# Substitutions in a nanobody against a plasmid stabilization protein

The nanobody covered a surface of helices and strands on a plasmid stabilization system protein from Bacteroidota, where hydrophobic side chains lay among charged and polar ones.

Target sequence: MEIILVWSQLAERQLRSIYDYYYVKASPSVAKKLTNRIVRKVSILEENPLIGQKEELLVDYTEDYRYLVEGNYKIVYWIQKQTITIAAIFDCRQNPVEMKNIT

Starting nanobody: QVQLQESGGGLVQPGGSLRLSCAASGFSLDDFIMSWVRQAPGEGREWVSSIIAFIDATFYAKSVKGRFTIARDNVKNTLYLLMDSLKSDDTAVYYCAKGRNERLAAYGSWGQGTQVTVSS

Predicted structure:
Amino acid sequence: MEIILVWSQLAERQLRSIYDYYYVKASPSVAKKLTNRIVRKVSILEENPLIGQKEELLVDYTEDYRYLVEGNYKIVYWIQKQTITIAAIFDCRQNPVEMKNIT
Amino acid sequence: QVQLQESGGGLVQPGGSLRLSCAASGFSLDDFIMSWVRQAPGEGREWVSSIIAFIDATFYAKSVKGRFTIARDNVKNTLYLLMDSLKSDDTAVYYCAKGRNERLAAYGSWGQGTQVTVSS
């Protein structure tokens, strides 16, 4: 039984935005290393889907929302049967209300 | 307009090799997660491999890991899937897609695919 990992368009754009930010503010090497760490953390979910903490701000939703933390970033995902959807990647210091814009 | 055109499929014996190509136009492959997805006759779509080119990260389904290699050429804006040690179970139409989604990249970023047939 194989876990299906899907990235939402929002999460893809956020990952690219994180890369672009550090490319300018630090270096291509730093941007690449940081975003690789995020992607590696996401890959853990293929073997351990339930490893993330439940996302309390999204508990009222039908989906089982969870999150992982990598550095300053919160990786929000949800689980439906064998499918894991990476919903968003937020800076941990962002306003919690913005998480409800996940689509 | 965004377009993806797959090519390079064919008939090959078990243990053989093929290289699939996906020419992209209307966007840079470097900006997106790009994937190969396949569909065998009468089956649902199966994710095969993905690349996040701007960080040089590659991913593979368990069924192809060690046998398939995803690659890209930034100058030609072309995605590749290098397939070695092919098995009959690899017989399918192969599609390239923008994003990592076993559902077809909807909506204009999905070509006709390229047929790979592995048969003795």

Numbering is sequential along each chain, not by an antibody scheme, and residues belong to the nanobody unless assigned to the target. Of the three binding loops, CDR1 and CDR2 mainly faced the helices, while CDR3 met the strand around target Leu5.

Every structure, gain, loss and unchanged result here was computed rather than measured. Each candidate was built from and compared with the running best, initially the starting nanobody, and only substitutions that ranked better were carried forward.

## Ile52Phe

Ile52 in CDR2 rested against target Val39. With phenylalanine there, the candidate ranked worse. It could not be placed reliably on the target, perhaps because the ring was too bulky for the space.

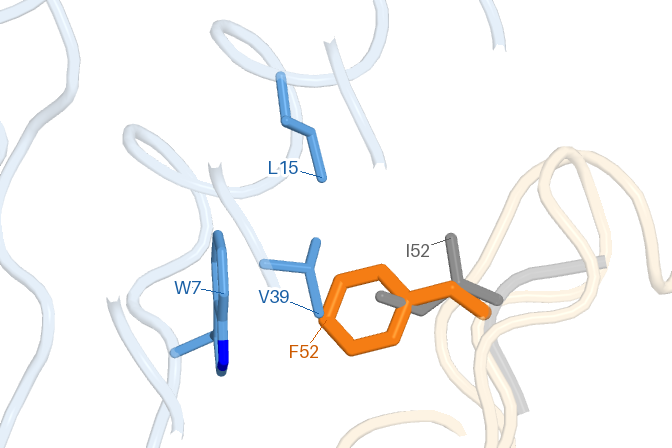
Ile52Phe near target Trp7, Leu15 and Val39, with the old side chain gray, the new one orange and target residues blue. Throughout, dashed lines are the polar contacts of just the one model drawn; only those that persist from model to model count as bonds in the text.

## Gly99Asn/Arg100Leu

In CDR3, Gly99 grazed target Glu12. Arg100 lay against target Leu5 and Trp7, hydrogen-bonded to the backbone of both, and formed a salt bridge with target Glu46. The paired substitution brought a predicted loss and left the binding geometry uncertain. Leucine cannot form that salt bridge, although either change could have contributed.

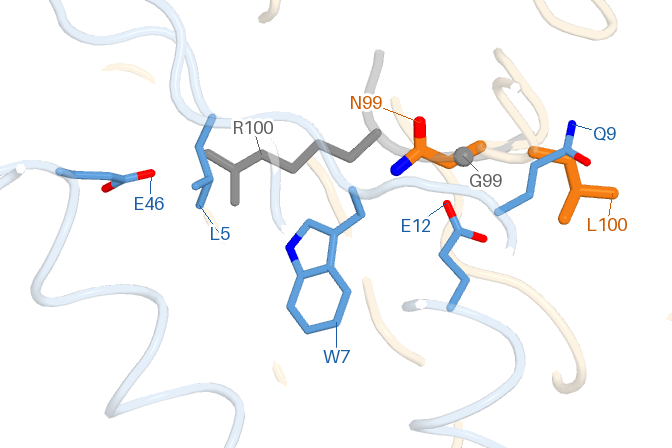
Gly99Asn/Arg100Leu laid onto the earlier design's pose, with target Leu5, Trp7, Gln9, Glu12 and Glu46.

## Arg100Phe

Phenylalanine replaced the arginine that linked target Leu5, Trp7 and Glu46. This was predicted to impair binding, and no dependable complex emerged. An aromatic ring apparently could not make up for arginine's charge and hydrogen-bond donors.

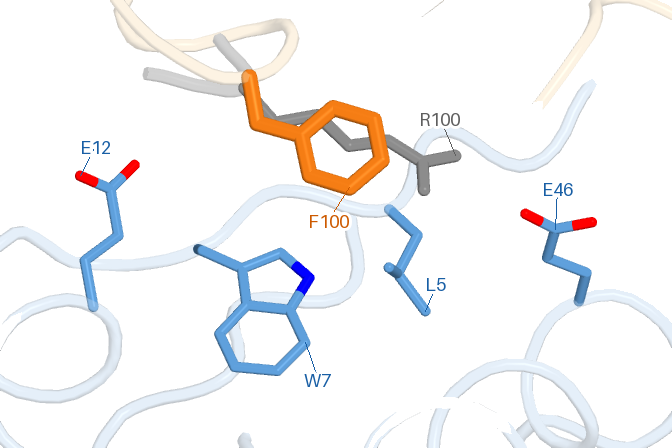
Arg100Phe beside target Leu5, Trp7, Glu12 and Glu46.

## Ile33Lys

Ile33 in CDR1, which contacted target Trp7 and Glu12, became lysine. The candidate ranked far worse and had no clear placement. Despite the nearby glutamate, burying a charge beside the tryptophan was probably costly.

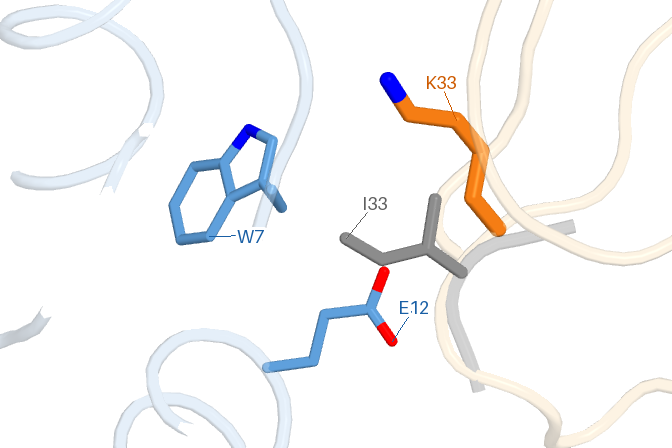
Ile33Lys with target Trp7 and Glu12.

## Asp31Pro/Glu102Ala

Asp31 in CDR1 formed a salt bridge with target Arg16, and Glu102 in CDR3 leaned on target Ile4. Substituting both produced a large predicted loss, with no trustworthy contacts to inspect. Proline removed a charge and may have distorted CDR1, while alanine offered less packing surface, but their effects were not separated.

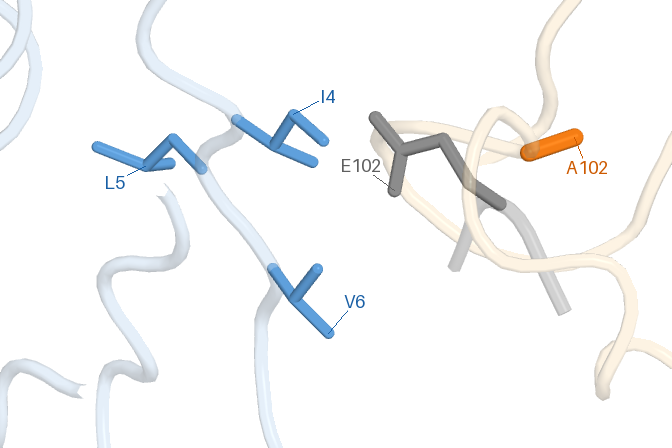
Glu102Ala near target Ile4, Leu5 and Val6.

## Ile55Gln

Ile55 in CDR2 sat among target Tyr19, Lys32, Thr35, Asn36 and Val39, with a backbone hydrogen bond to that asparagine. The glutamine candidate was predicted to bind far worse. Its position was unresolved, but a polar amide plausibly suited this niche less than a branched hydrocarbon did.

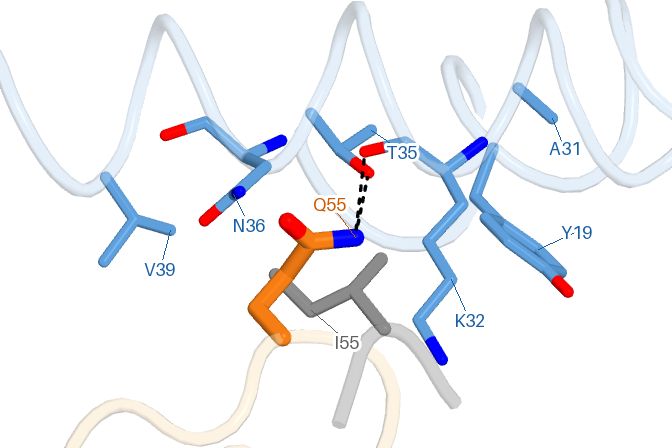
Ile55Gln among target Tyr19, Ala31, Lys32, Thr35, Asn36 and Val39.

## Asp30Tyr/Asn101Val

Asp30 in CDR1 made a backbone hydrogen bond to target Arg16, while Asn101 in CDR3 only brushed target Val6. Changed together, they ranked far worse and gave no reliable arrangement. The old contacts did not explain so large a loss or point to either substitution.

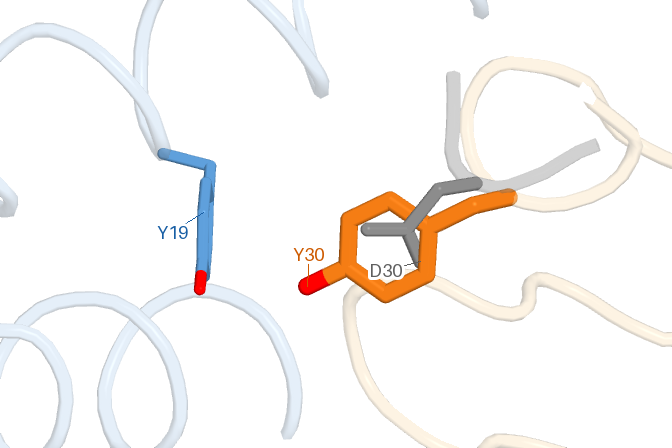
Asp30Tyr near target Tyr19.

## Arg100Leu

Leucine was introduced alone in place of Arg100, the partner of target Leu5, Trp7 and Glu46. A predicted loss followed, and the complex was poorly defined. Both hydrophobic replacements thus fell short, suggesting that arginine's polar interactions mattered beyond its packing.

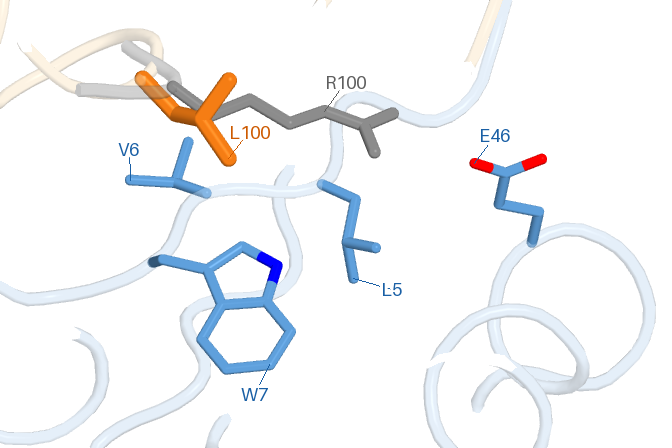
Arg100Leu beside target Leu5, Val6, Trp7 and Glu46.

## Glu102Ile

Glu102, lying against target Ile4, was exchanged for isoleucine. The candidate ranked better and became the running best. Ile102 kept the contact, probably matching the hydrophobic partner better than a carboxylate had. Elsewhere, target Glu12 gained a backbone hydrogen bond with Arg100, as well as a hydrogen bond and packing with Tyr107.

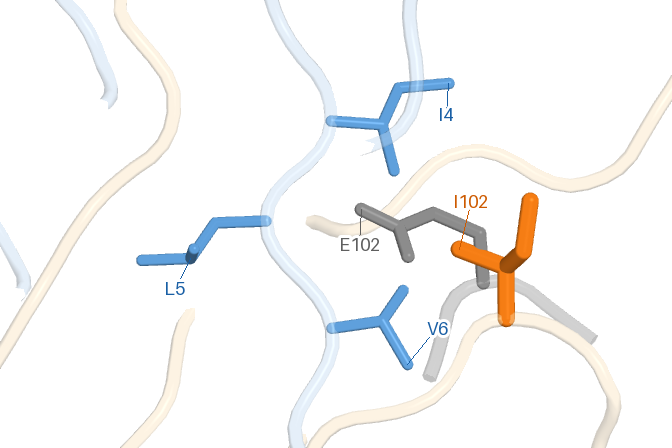
Glu102Ile alongside target Ile4, Leu5 and Val6.

## Phe59Asn

Phe59 in CDR2 covered target Val39. Asparagine in its place caused a large predicted loss. Asn59 merely skimmed target Ser43, and Tyr107 stopped packing against target Glu12, although Arg103 now reached target Thr83. Reduced hydrophobic cover over the valine was the likely cause.

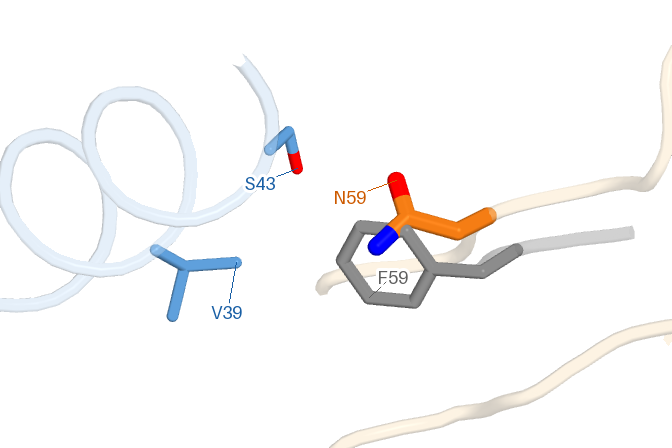
Phe59Asn with target Val39 and Ser43.

## Gly99Tyr

Tyrosine replaced Gly99, which had only marginal contact with target Glu12. The substitution was predicted to impair binding severely, and no convincing bound structure was obtained. A large ring may have crowded the base of CDR3 or altered its shape.

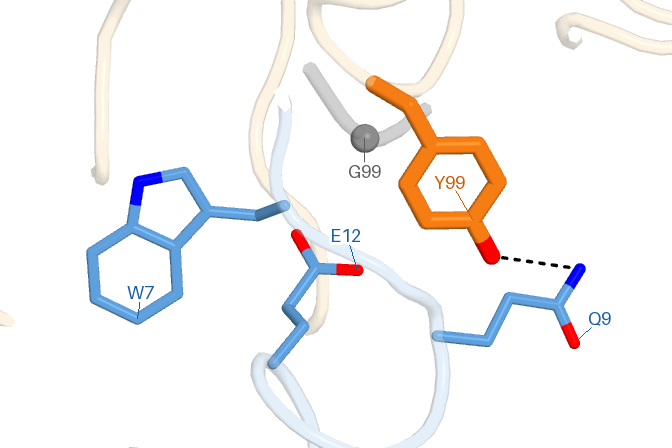
Gly99Tyr near target Trp7, Gln9 and Glu12.

## Asn101Gln

In the running best, Asn101 was packed against target Val6. Lengthening it to glutamine made the candidate rank far worse, with an uncertain placement. Because the amide was retained, the loss suggested a tight constraint on side-chain length or geometry.

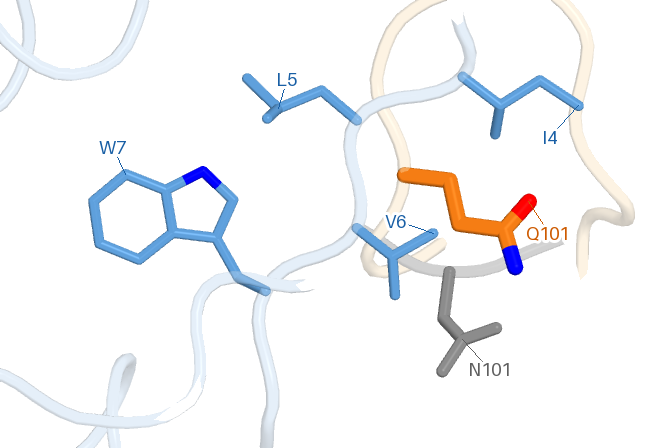
Asn101Gln beside target Ile4, Leu5, Val6 and Trp7.

## Ala57Ser

Ala57 in CDR2, just within reach of target Asn36, became serine. This was predicted to improve binding and joined Ile102 in the running best. Ser57 hydrogen-bonded to target Asn36, while Tyr107 lost its packing against target Glu12. The small hydroxyl probably helped by supplying a polar partner with little added bulk.

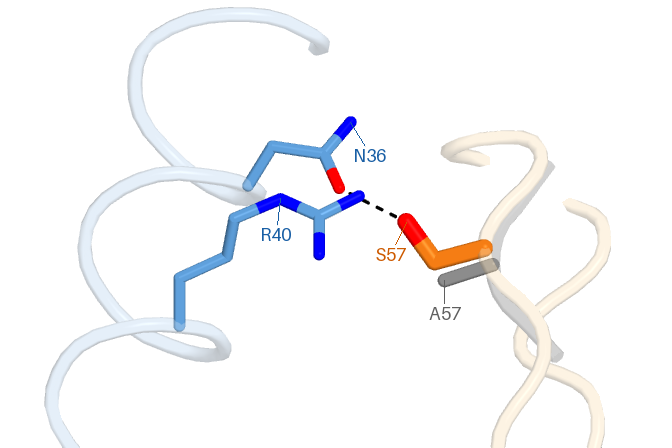
Ala57Ser with target Asn36 and Arg40.

## Phe32Tyr

Phe32 in CDR1 lightly touched target Glu12. With tyrosine, the candidate ranked about the same and was not kept. Tyr32 made no persistent target contact, so the extra hydroxyl apparently had little to act on.

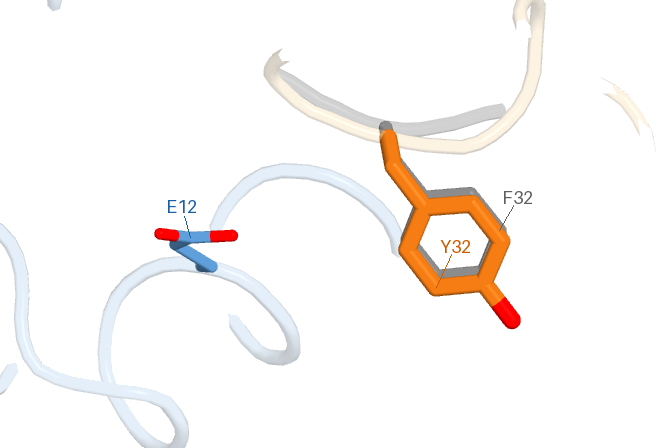
Phe32Tyr near target Glu12.

## Gly99Ser

Serine was placed at Gly99, on the fringe of target Glu12. The result was a large predicted loss, without a well-defined complex. Since serine and tyrosine both fared badly, the loop may have needed glycine's backbone freedom or lack of a side chain.

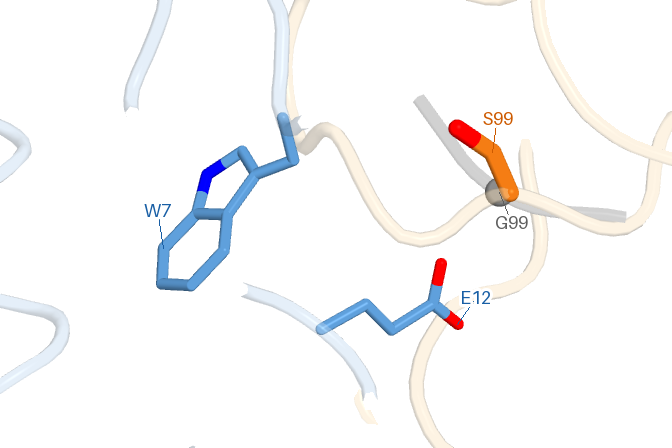
Gly99Ser laid onto the earlier design's pose, with target Trp7 and Glu12.

## Phe32His/Phe59Ile

Two phenylalanines were replaced: Phe32, which grazed target Glu12, and Phe59, which rested on target Val39. The candidate was predicted to bind far worse. His32 kept its faint contact, Ile59 scarcely reached the valine, and hydrogen bonds from Asp30 to target Arg16 and from Ser57 to target Asn36 disappeared. Poorer packing at position 59 would agree with Phe59Asn, but histidine may also have contributed.

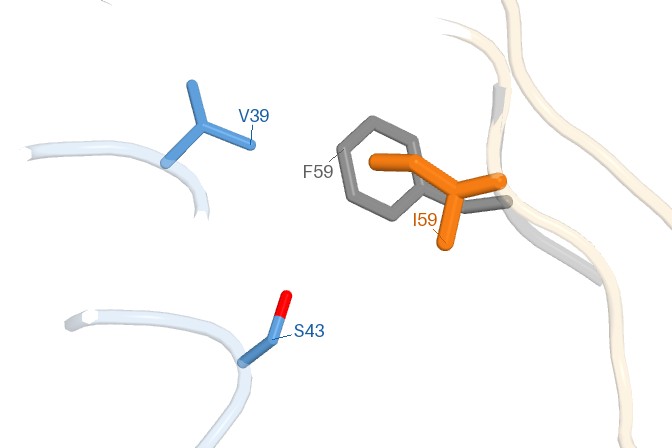
Phe59Ile with target Val39 and Ser43.

## Phe54Tyr/Arg103Tyr

Phe54 in CDR2 contacted target Leu15, Arg16 and Tyr19, whereas Arg103 in CDR3 had no consistent partner. Tyrosine at both positions brought a predicted gain, and the pair was kept. Tyr103 lay across target Ile4, Val6 and Thr83 and hydrogen-bonded to the threonine. Tyr54 retained target Arg16 and Tyr19 but not Leu15, and Asp30 lost its backbone bond to target Arg16. Wider coverage of the strands could explain the gain, though neither substitution was tested alone.

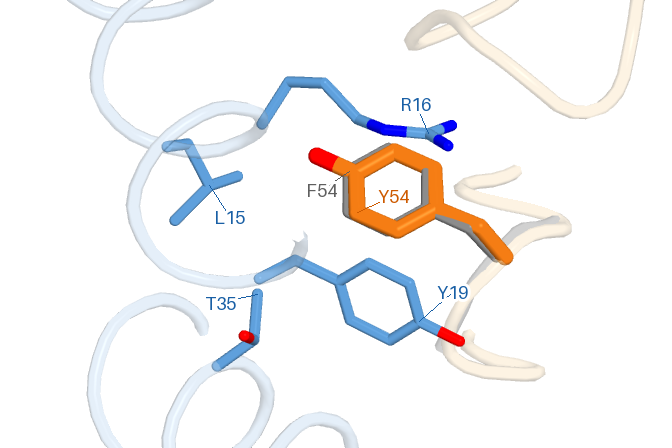
Phe54Tyr among target Leu15, Arg16, Tyr19 and Thr35.

## Phe54Tyr/Ala57Ser/Glu102Ile/Arg103Tyr

The overall best design carried these four substitutions. It ranked far better than the start, and its interface was predicted with confidence.

Final nanobody: QVQLQESGGGLVQPGGSLRLSCAASGFSLDDFIMSWVRQAPGEGREWVSSIIAYIDSTFYAKSVKGRFTIARDNVKNTLYLLMDSLKSDDTAVYYCAKGRNIYLAAYGSWGQGTQVTVSS

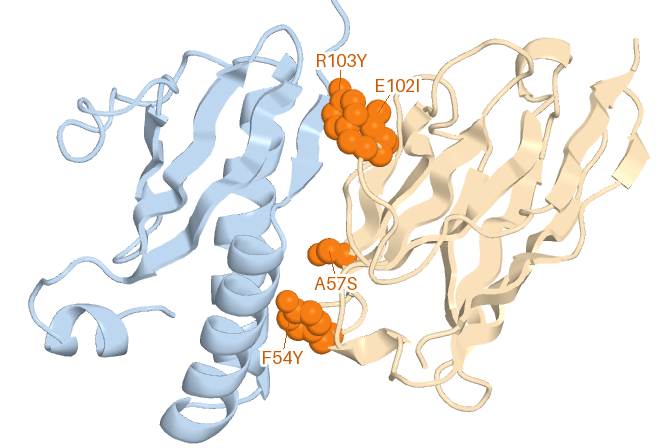
The final complex, with the target pale blue, the nanobody pale orange and side chains that differ from the start as orange spheres.

Around the target's helices, the predictions favored hydrophobic packing: isoleucines at nanobody positions 33, 52 and 55, and aromatic rings at 54 and 59. Polar partners complemented this patch, with Asp31 facing target Arg16, Asp56 facing target Lys32 and Ser57 facing target Asn36.

Along the strands, they favored Arg100, which bonded to the target's backbone and its Glu46, followed by compact Asn101 and hydrophobic Ile102 against target Val6 and Ile4, respectively. Tyr103, favored together with Tyr54, extended the interface to target Thr83. The predictions argued against adding a side chain at Gly99, enlarging Ile52 or Asn101, making position 100 hydrophobic, or placing polar or charged residues at positions 33, 55 and 59.